Q: The target is a DUF3368 domain-containing protein from Verrucomicrobiales.

Target sequence: MERPLIISNTTPLINFAEIGRMDVLEALFGSITIPPAVVDELAAKAGLFPHAAQVPSLTGISLMAPADRLLVSGFAGRVHPGEAECLALAMEHPGSLLLLDDLAARELAASNSLLFTGTLGCLVQARQQSIIPAIKPLLQELRTKSRFWISAALEDRVLRDAGEL

Starting minibinder sequence: QDDDDDSDFENLEFFEIEGLTLFLFVNKKSGKYKVALELYVARVATVSKEQAKKFVELAKKLERGEIEVDELLDFFDRVKQ

Computed backbone of the complex, before any changes:
Amino acid sequence: MERPLIISNTTPLINFAEIGRMDVLEALFGSITIPPAVVDELAAKAGLFPHAAQVPSLTGISLMAPADRLLVSGFAGRVHPGEAECLALAMEHPGSLLLLDDLAARELAASNSLLFTGTLGCLVQARQQSIIPAIKPLLQELRTKSRFWISAALEDRVLRDAGEL
Amino acid sequence: QDDDDDSDFENLEFFEIEGLTLFLFVNKKSGKYKVALELYVARVATVSKEQAKKFVELAKKLERGEIEVDELLDFFDRVKQ
């Protein structure tokens, strides 16, 4: 039984890279696949997020281009280029897991019956697997070192579910 | 009759309730529905019209505080059987 691909968009990678915790993603997933458009987006955001450009060269990061450019084109214009390539790649690899934070991308993933989670889901899973001892400190770092934000109500639910309240 | 493409599902309703994201889609060609719930990880199921009505009923009850999210999670367990 082959392991399903873990395909990540730009935003979750920036979030973990900016808090110095790409190790959490590696421990969760082993290998993460990113399409060329995500590599381009990481490079473009290096001025705002100093650790973004290094992500493609990290251990555990693999590049894979979607083969079907018509699938990519079908998503383009509705989502960012990195998201379009991630969605297309997931369509080509049944059972893959997408890492997505943007609502438009999550809506398209849902409408296509694709599996997905986001930055917060990764933290919850890492806590559940004892990869991290607590979620709260990482949420605090995300708020200050990246542009990640969640409502107080969502933060309260996450922490309560994890037994950290 | 074999036009039941995932790309033919259109967003019909969207709910956001205390960090939960809920979607309802319809494929007007096939008459099938998709329901999705995201709480940290997404759950998606293709369902009948009657199951979609039940999903909407549960979503509205949750929005009003009449039930807990567990009932929506149980819904997904039942429809995936």

All structures and outcomes here are computed predictions, not laboratory measurements.

Binder loop residue S7 grazes target N112, while A42, in strand 4, packs against target F116 and pairs with its backbone. Would S7M/A42G bind less well than the starting design?

A: No, it is predicted to bind far better, and becomes the parent for further changes. M7 brushes target L71 and N112; G42 keeps the backbone hydrogen bond but loses the packing. Glycine may let the backbones fit more closely, though neither change is tested alone.

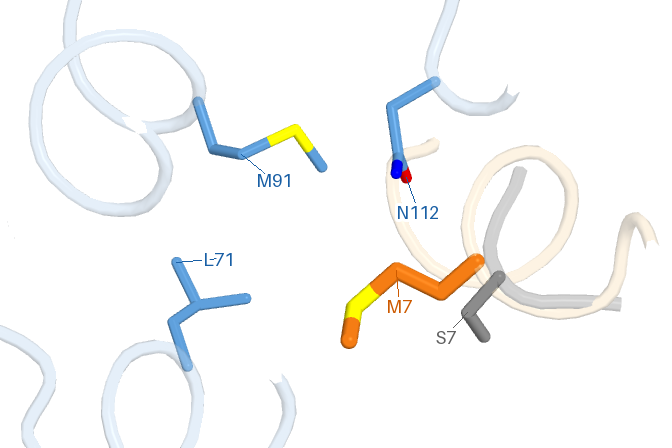
S7M near target L71, M91 and N112, with the old side chain gray, the new orange and target residues blue. Throughout, dashed lines are the polar contacts of just the one model drawn; the text goes by what most predictions agree on, which may be fewer bonds.

Q: F23, in binder strand 2, rests against target L103 and E107. Does F23W damage the interface?

A: No, predicted binding improves, making this the parent. W23 also reaches target R106 and A110 and hydrogen-bonds to E107, while binder N11 loses its bond there. The larger ring probably covers this helix more fully.

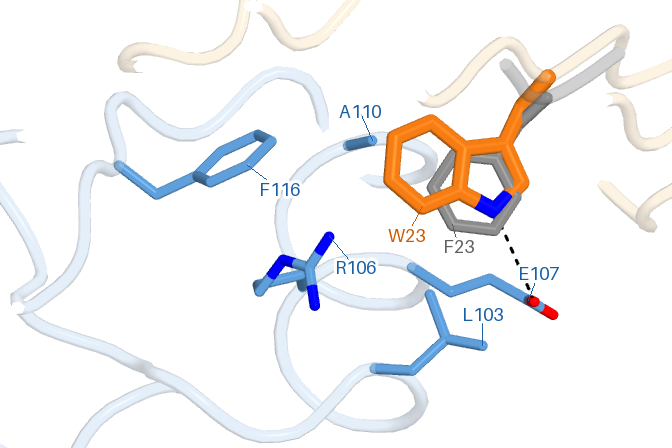
F23W beside target L103, R106, E107 and A110.

Q: Binder F25, in strand 2, covers target E107, A110 and S111; K34, in strand 3, hydrogen-bonds to target S113 and the S111 backbone. How would you characterise F25H/K34F?

A: Strongly unfavourable in the prediction, so the parent stays. No reliable binding arrangement emerges. Lost hydrophobic packing, lost lysine hydrogen bonds or both could be responsible.

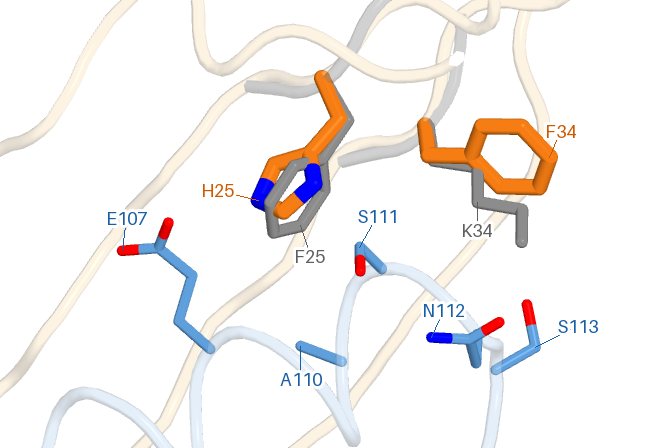
F25H/K34F overlaid on the parent's pose, near target E107, A110, S111 and S113.

Q: Binder F14, in strand 1, touches target L103, and L20, in strand 2, touches target R157. Does F14D/L20M hold the target more firmly?

A: No, far less firmly in the model. Neither new residue keeps a stable contact, and hydrogen bonds to target R157 and E107 disappear. Aspartate probably suits the nonpolar L103 poorly, but M20 may share the blame.

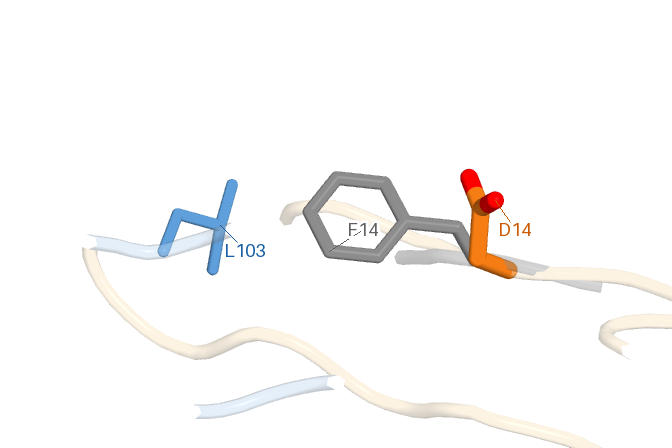
F14D beside target L103.

Q: Binder loop residue D3 has no lasting target contact. Is D3R enhancing, neutral or detrimental?

A: Neutral for predicted affinity, and not kept. R3 forms a salt bridge with target D68 and meets L71 and M91. Pinning down a flexible tail may cost what these contacts gain.

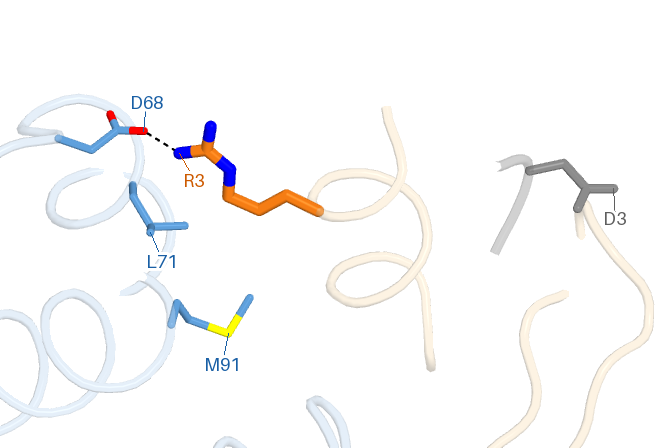
D3R near target D68, L71 and M91, with the parent overlaid on the new pose.

Q: The backbone of binder loop residue E18 hydrogen-bonds to target R157. Would E18L bind less well than the parent?

A: No, it is expected to bind about as well, and the parent stays. L18 only skims R157, suggesting that the bond is dispensable.

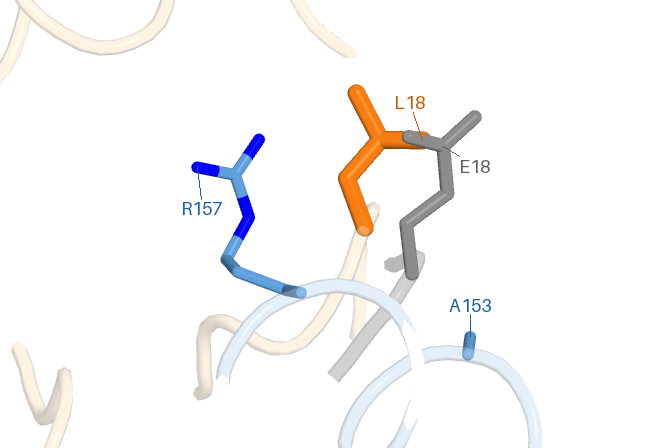
E18L near target A153 and R157.

Q: Binder D6, in a loop, lies against target N112. Does D6Q harm the interface?

A: No, predicted binding holds, though the change is not kept. Q6 lightly touches target M91, S111 and N112, and binder E18 gains contact with target A153. Aspartate seems unnecessary here.

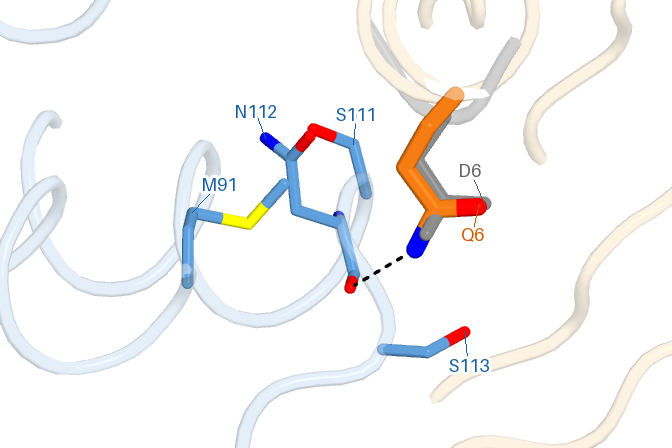
D6Q near target M91, S111, N112 and S113.

Q: Besides that D6 contact, binder loop residue F9 grazes target S111. What is the effect of D6N/F9D?

A: Unfavourable: computed binding suffers. Both positions keep their contacts, but binder W23 loses its packing with target L103 and its bond to E107, while binder N11 trades packing for a bond to E107. The new charge at position 9 may disturb the fit near that acidic residue.

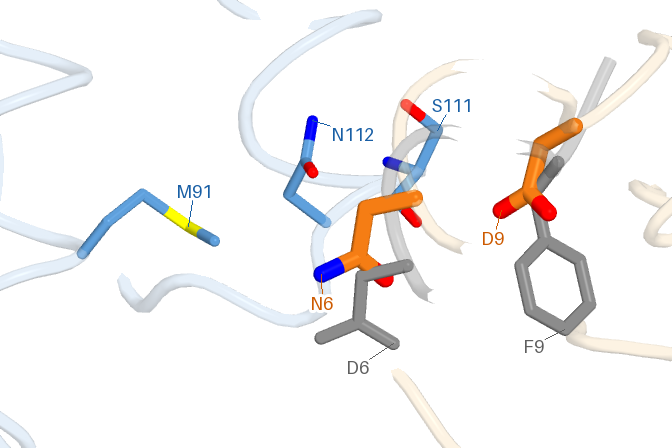
D6N/F9D near target M91, S111 and N112.

Q: Binder G42 pairs backbone to backbone with target F116. Does G42H give a firmer hold?

A: No, a far weaker one is predicted. H42 bonds to the backbones of target L114 and F116 and touches L115 and F116, but the original pairing disappears, as do binder V44's contact with target A110 and E18's bond to target R157. Bulk probably pries the backbones apart.

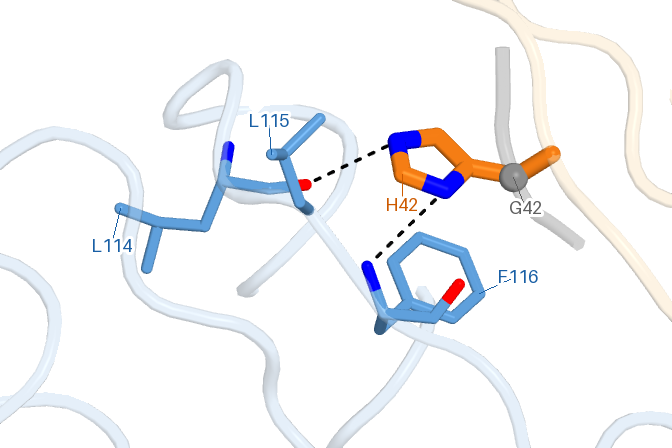
G42H beside target L114, L115 and F116.

Q: Binder loop residue Y40 nestles against target L120, V124 and V158, hydrogen-bonding to D161, the V158 backbone and, through its own backbone, T117. How would you classify Y40K?

A: Strongly detrimental to predicted affinity, with no dependable placement on the target. A flexible, charged lysine probably cannot replace a ring on this hydrophobic patch.

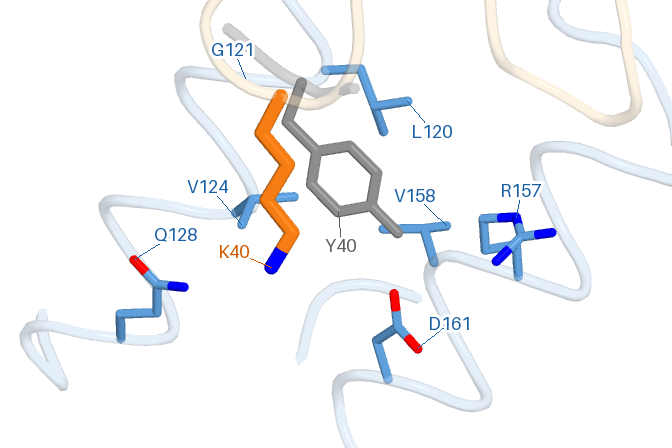
Y40K overlaid on the parent's pose, near target L120, V124, V158 and D161.

Q: Binder D6 meets target N112, and F14 meets target L103. Would D6S/F14Y bind less well?

A: No, about as well in the model, so the parent stays. S6 brushes N112, while Y14 still covers L103, suggesting that either aromatic ring serves. Binder W23 loses its bond to target E107 without evident cost.

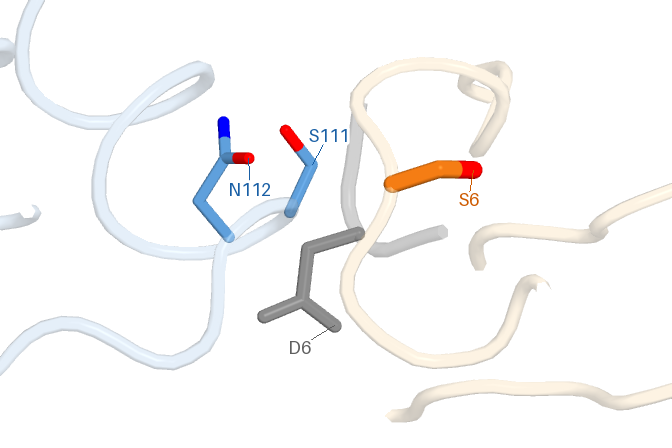
D6S near target S111 and N112.

Q: Binder F25 spans target E107, A110 and S111. Does F25I damage the interface?

A: Yes, predicted binding suffers greatly. I25 no longer reaches E107, and its neighbour W23 loses its contact with target L103 and its bond to E107. The flat ring probably both covers the helix and supports the tryptophan.

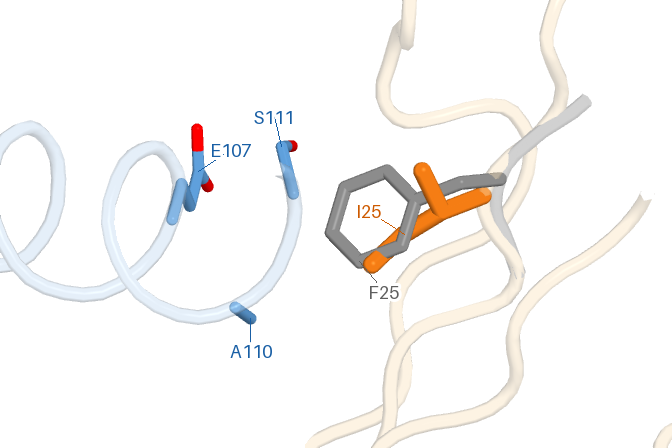
F25I beside target E107, A110 and S111.

Q: A36, in binder strand 3, just reaches target A110. How would you characterise A36E?

A: Highly unfavourable for computed binding, and the complex's arrangement becomes uncertain. Glutamate may force bulk and charge into a tight space near target E107.

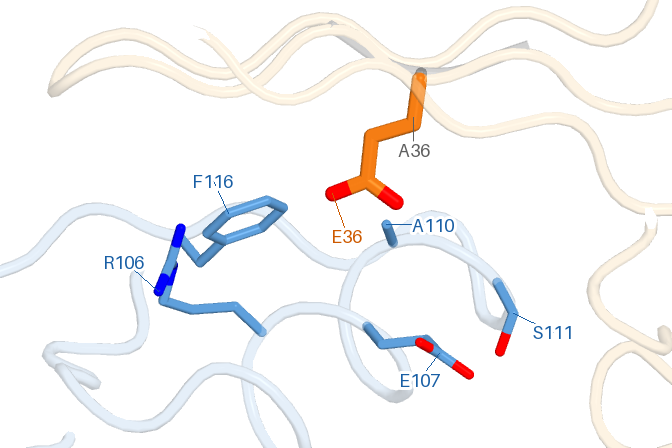
A36E overlaid on the parent's pose, near target R106, E107, A110 and F116.

Q: Binder E38, in strand 3, packs against target R106 and F116 and forms a salt bridge with R106; D6 touches target N112. Does D6N/E38M bind more firmly?

A: Yes, more firmly by prediction, and it becomes the parent. N6 bonds to the N112 backbone. M38 gives up the salt bridge but extends its packing to target T117, and binder L39 meets target R157 as E18's bond there disappears. A nonpolar chain may fit better beside F116, though either change could supply the gain.

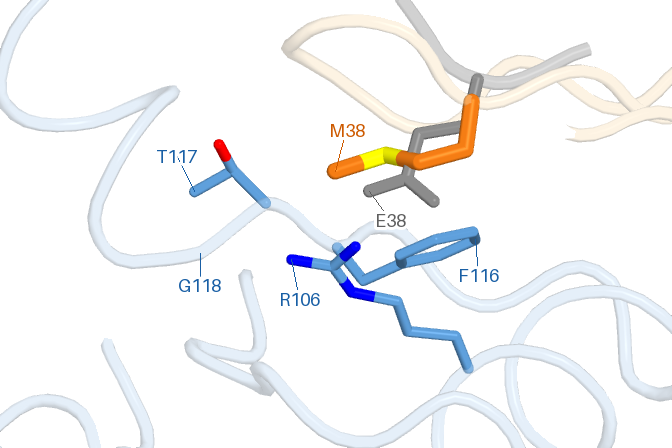
E38M beside target R106, F116, T117 and G118.

Q: Binder G42 still pairs with target F116. Is G42Y enhancing, neutral or detrimental?

A: Severely detrimental to modelled affinity. Y42 lies against target A110 and F116, but the pairing is lost, along with binder Y40's backbone bond to target T117. As with histidine, the ring seems to obstruct close approach.

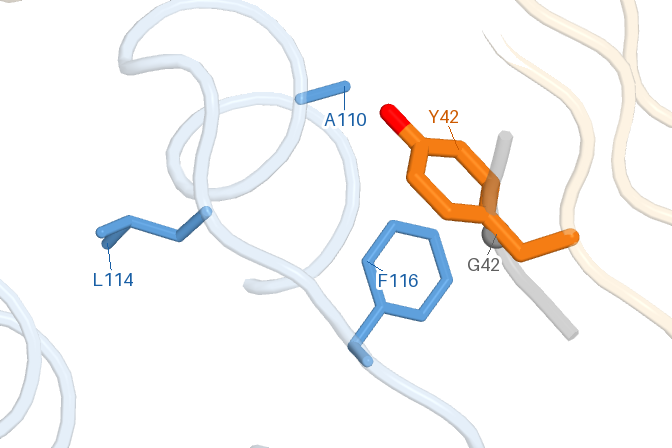
G42Y near target A110, L114 and F116.

Q: D70 and D77, in binder helix 2, make no persistent target contact. Would D70E/D77N bind less well?

A: No, predicted binding is similar, and the parent stays. Neither replacement engages the target steadily, which probably explains it.

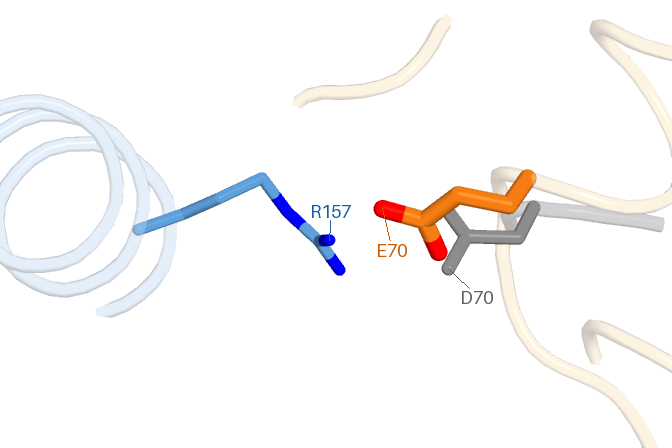
D70E shown with target R157.

Q: Binder F9 grazes target S111, while Y40 covers target L120, V124 and V158 and bonds to T117 and D161. Does F9Y/Y40H harm the interface?

A: No, binding is expected to hold, though the variant is not kept. H40 retains T117, L120 and V124 but loses V158 and D161. Y9 settles against S111, and binder M7, L39 and V41 gain contacts. Histidine's ring may preserve enough packing, or those gains may compensate.

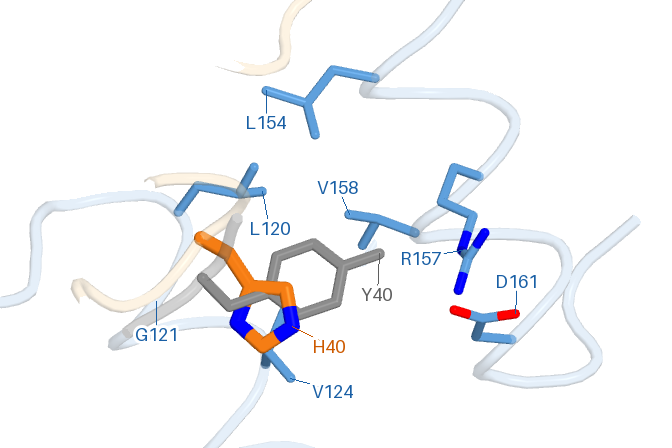
Y40H near target L120, V124, V158 and D161.

Q: Binder N11, in strand 1, rests on target E107; K80, in helix 2, has no stable target contact. What is the effect of N11L/K80S?

A: Neutral: predicted binding is essentially unaltered, and the parent stays. L11 only brushes E107, S80 remains unengaged, and binder W23 gains contact with target F116. Neither original side chain seems essential.

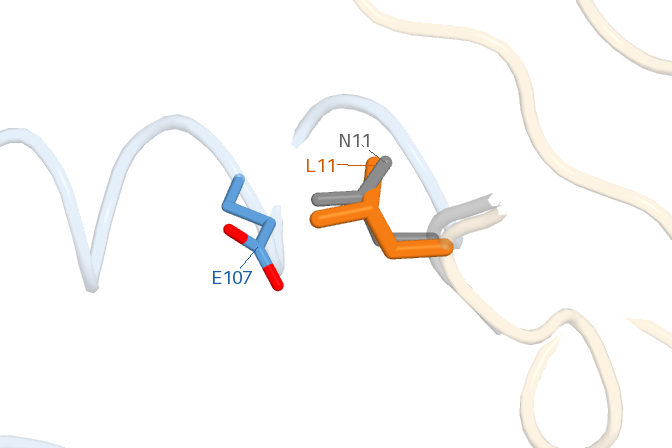
N11L beside target E107.

Q: Which design is best overall?

A: S7M/A42G, followed by F23W and D6N/E38M, gives a confidently modelled interface and far better predicted binding than the start.

Final sequence: QDDDDNMDFENLEFFEIEGLTLWLFVNKKSGKYKVALMLYVGRVATVSKEQAKKFVELAKKLERGEIEVDELLDFFDRVKQ

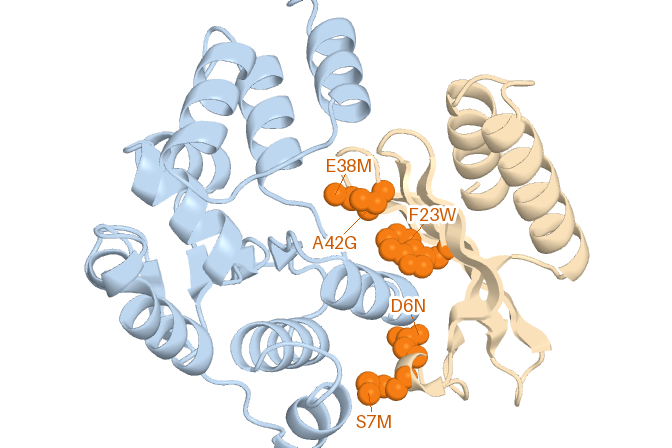
The final complex, with the target pale blue, the binder pale orange and changed side chains as orange spheres.

Q: What does this target want from a binder?

A: The predictions favor aromatic rings at binder positions 14, 23 and 25 over the target helix from L103 to S111, with tryptophan preferred to phenylalanine at 23. They also favor backbone bonds to target F116 and T117, with glycine at binder position 42 and a ring at 40 facing target L120 and V124. Binder M38 supplies nonpolar packing, and N6 and K34 hydrogen-bond around target S111 to S113, though their individual contributions remain unresolved.

The models disfavor bulk at binder position 42, glutamate at 36, lysine at 40 and isoleucine at 25. Extra contacts at the tail's tip appear to add little, and new side-chain contacts do not seem to repay a broken backbone pairing.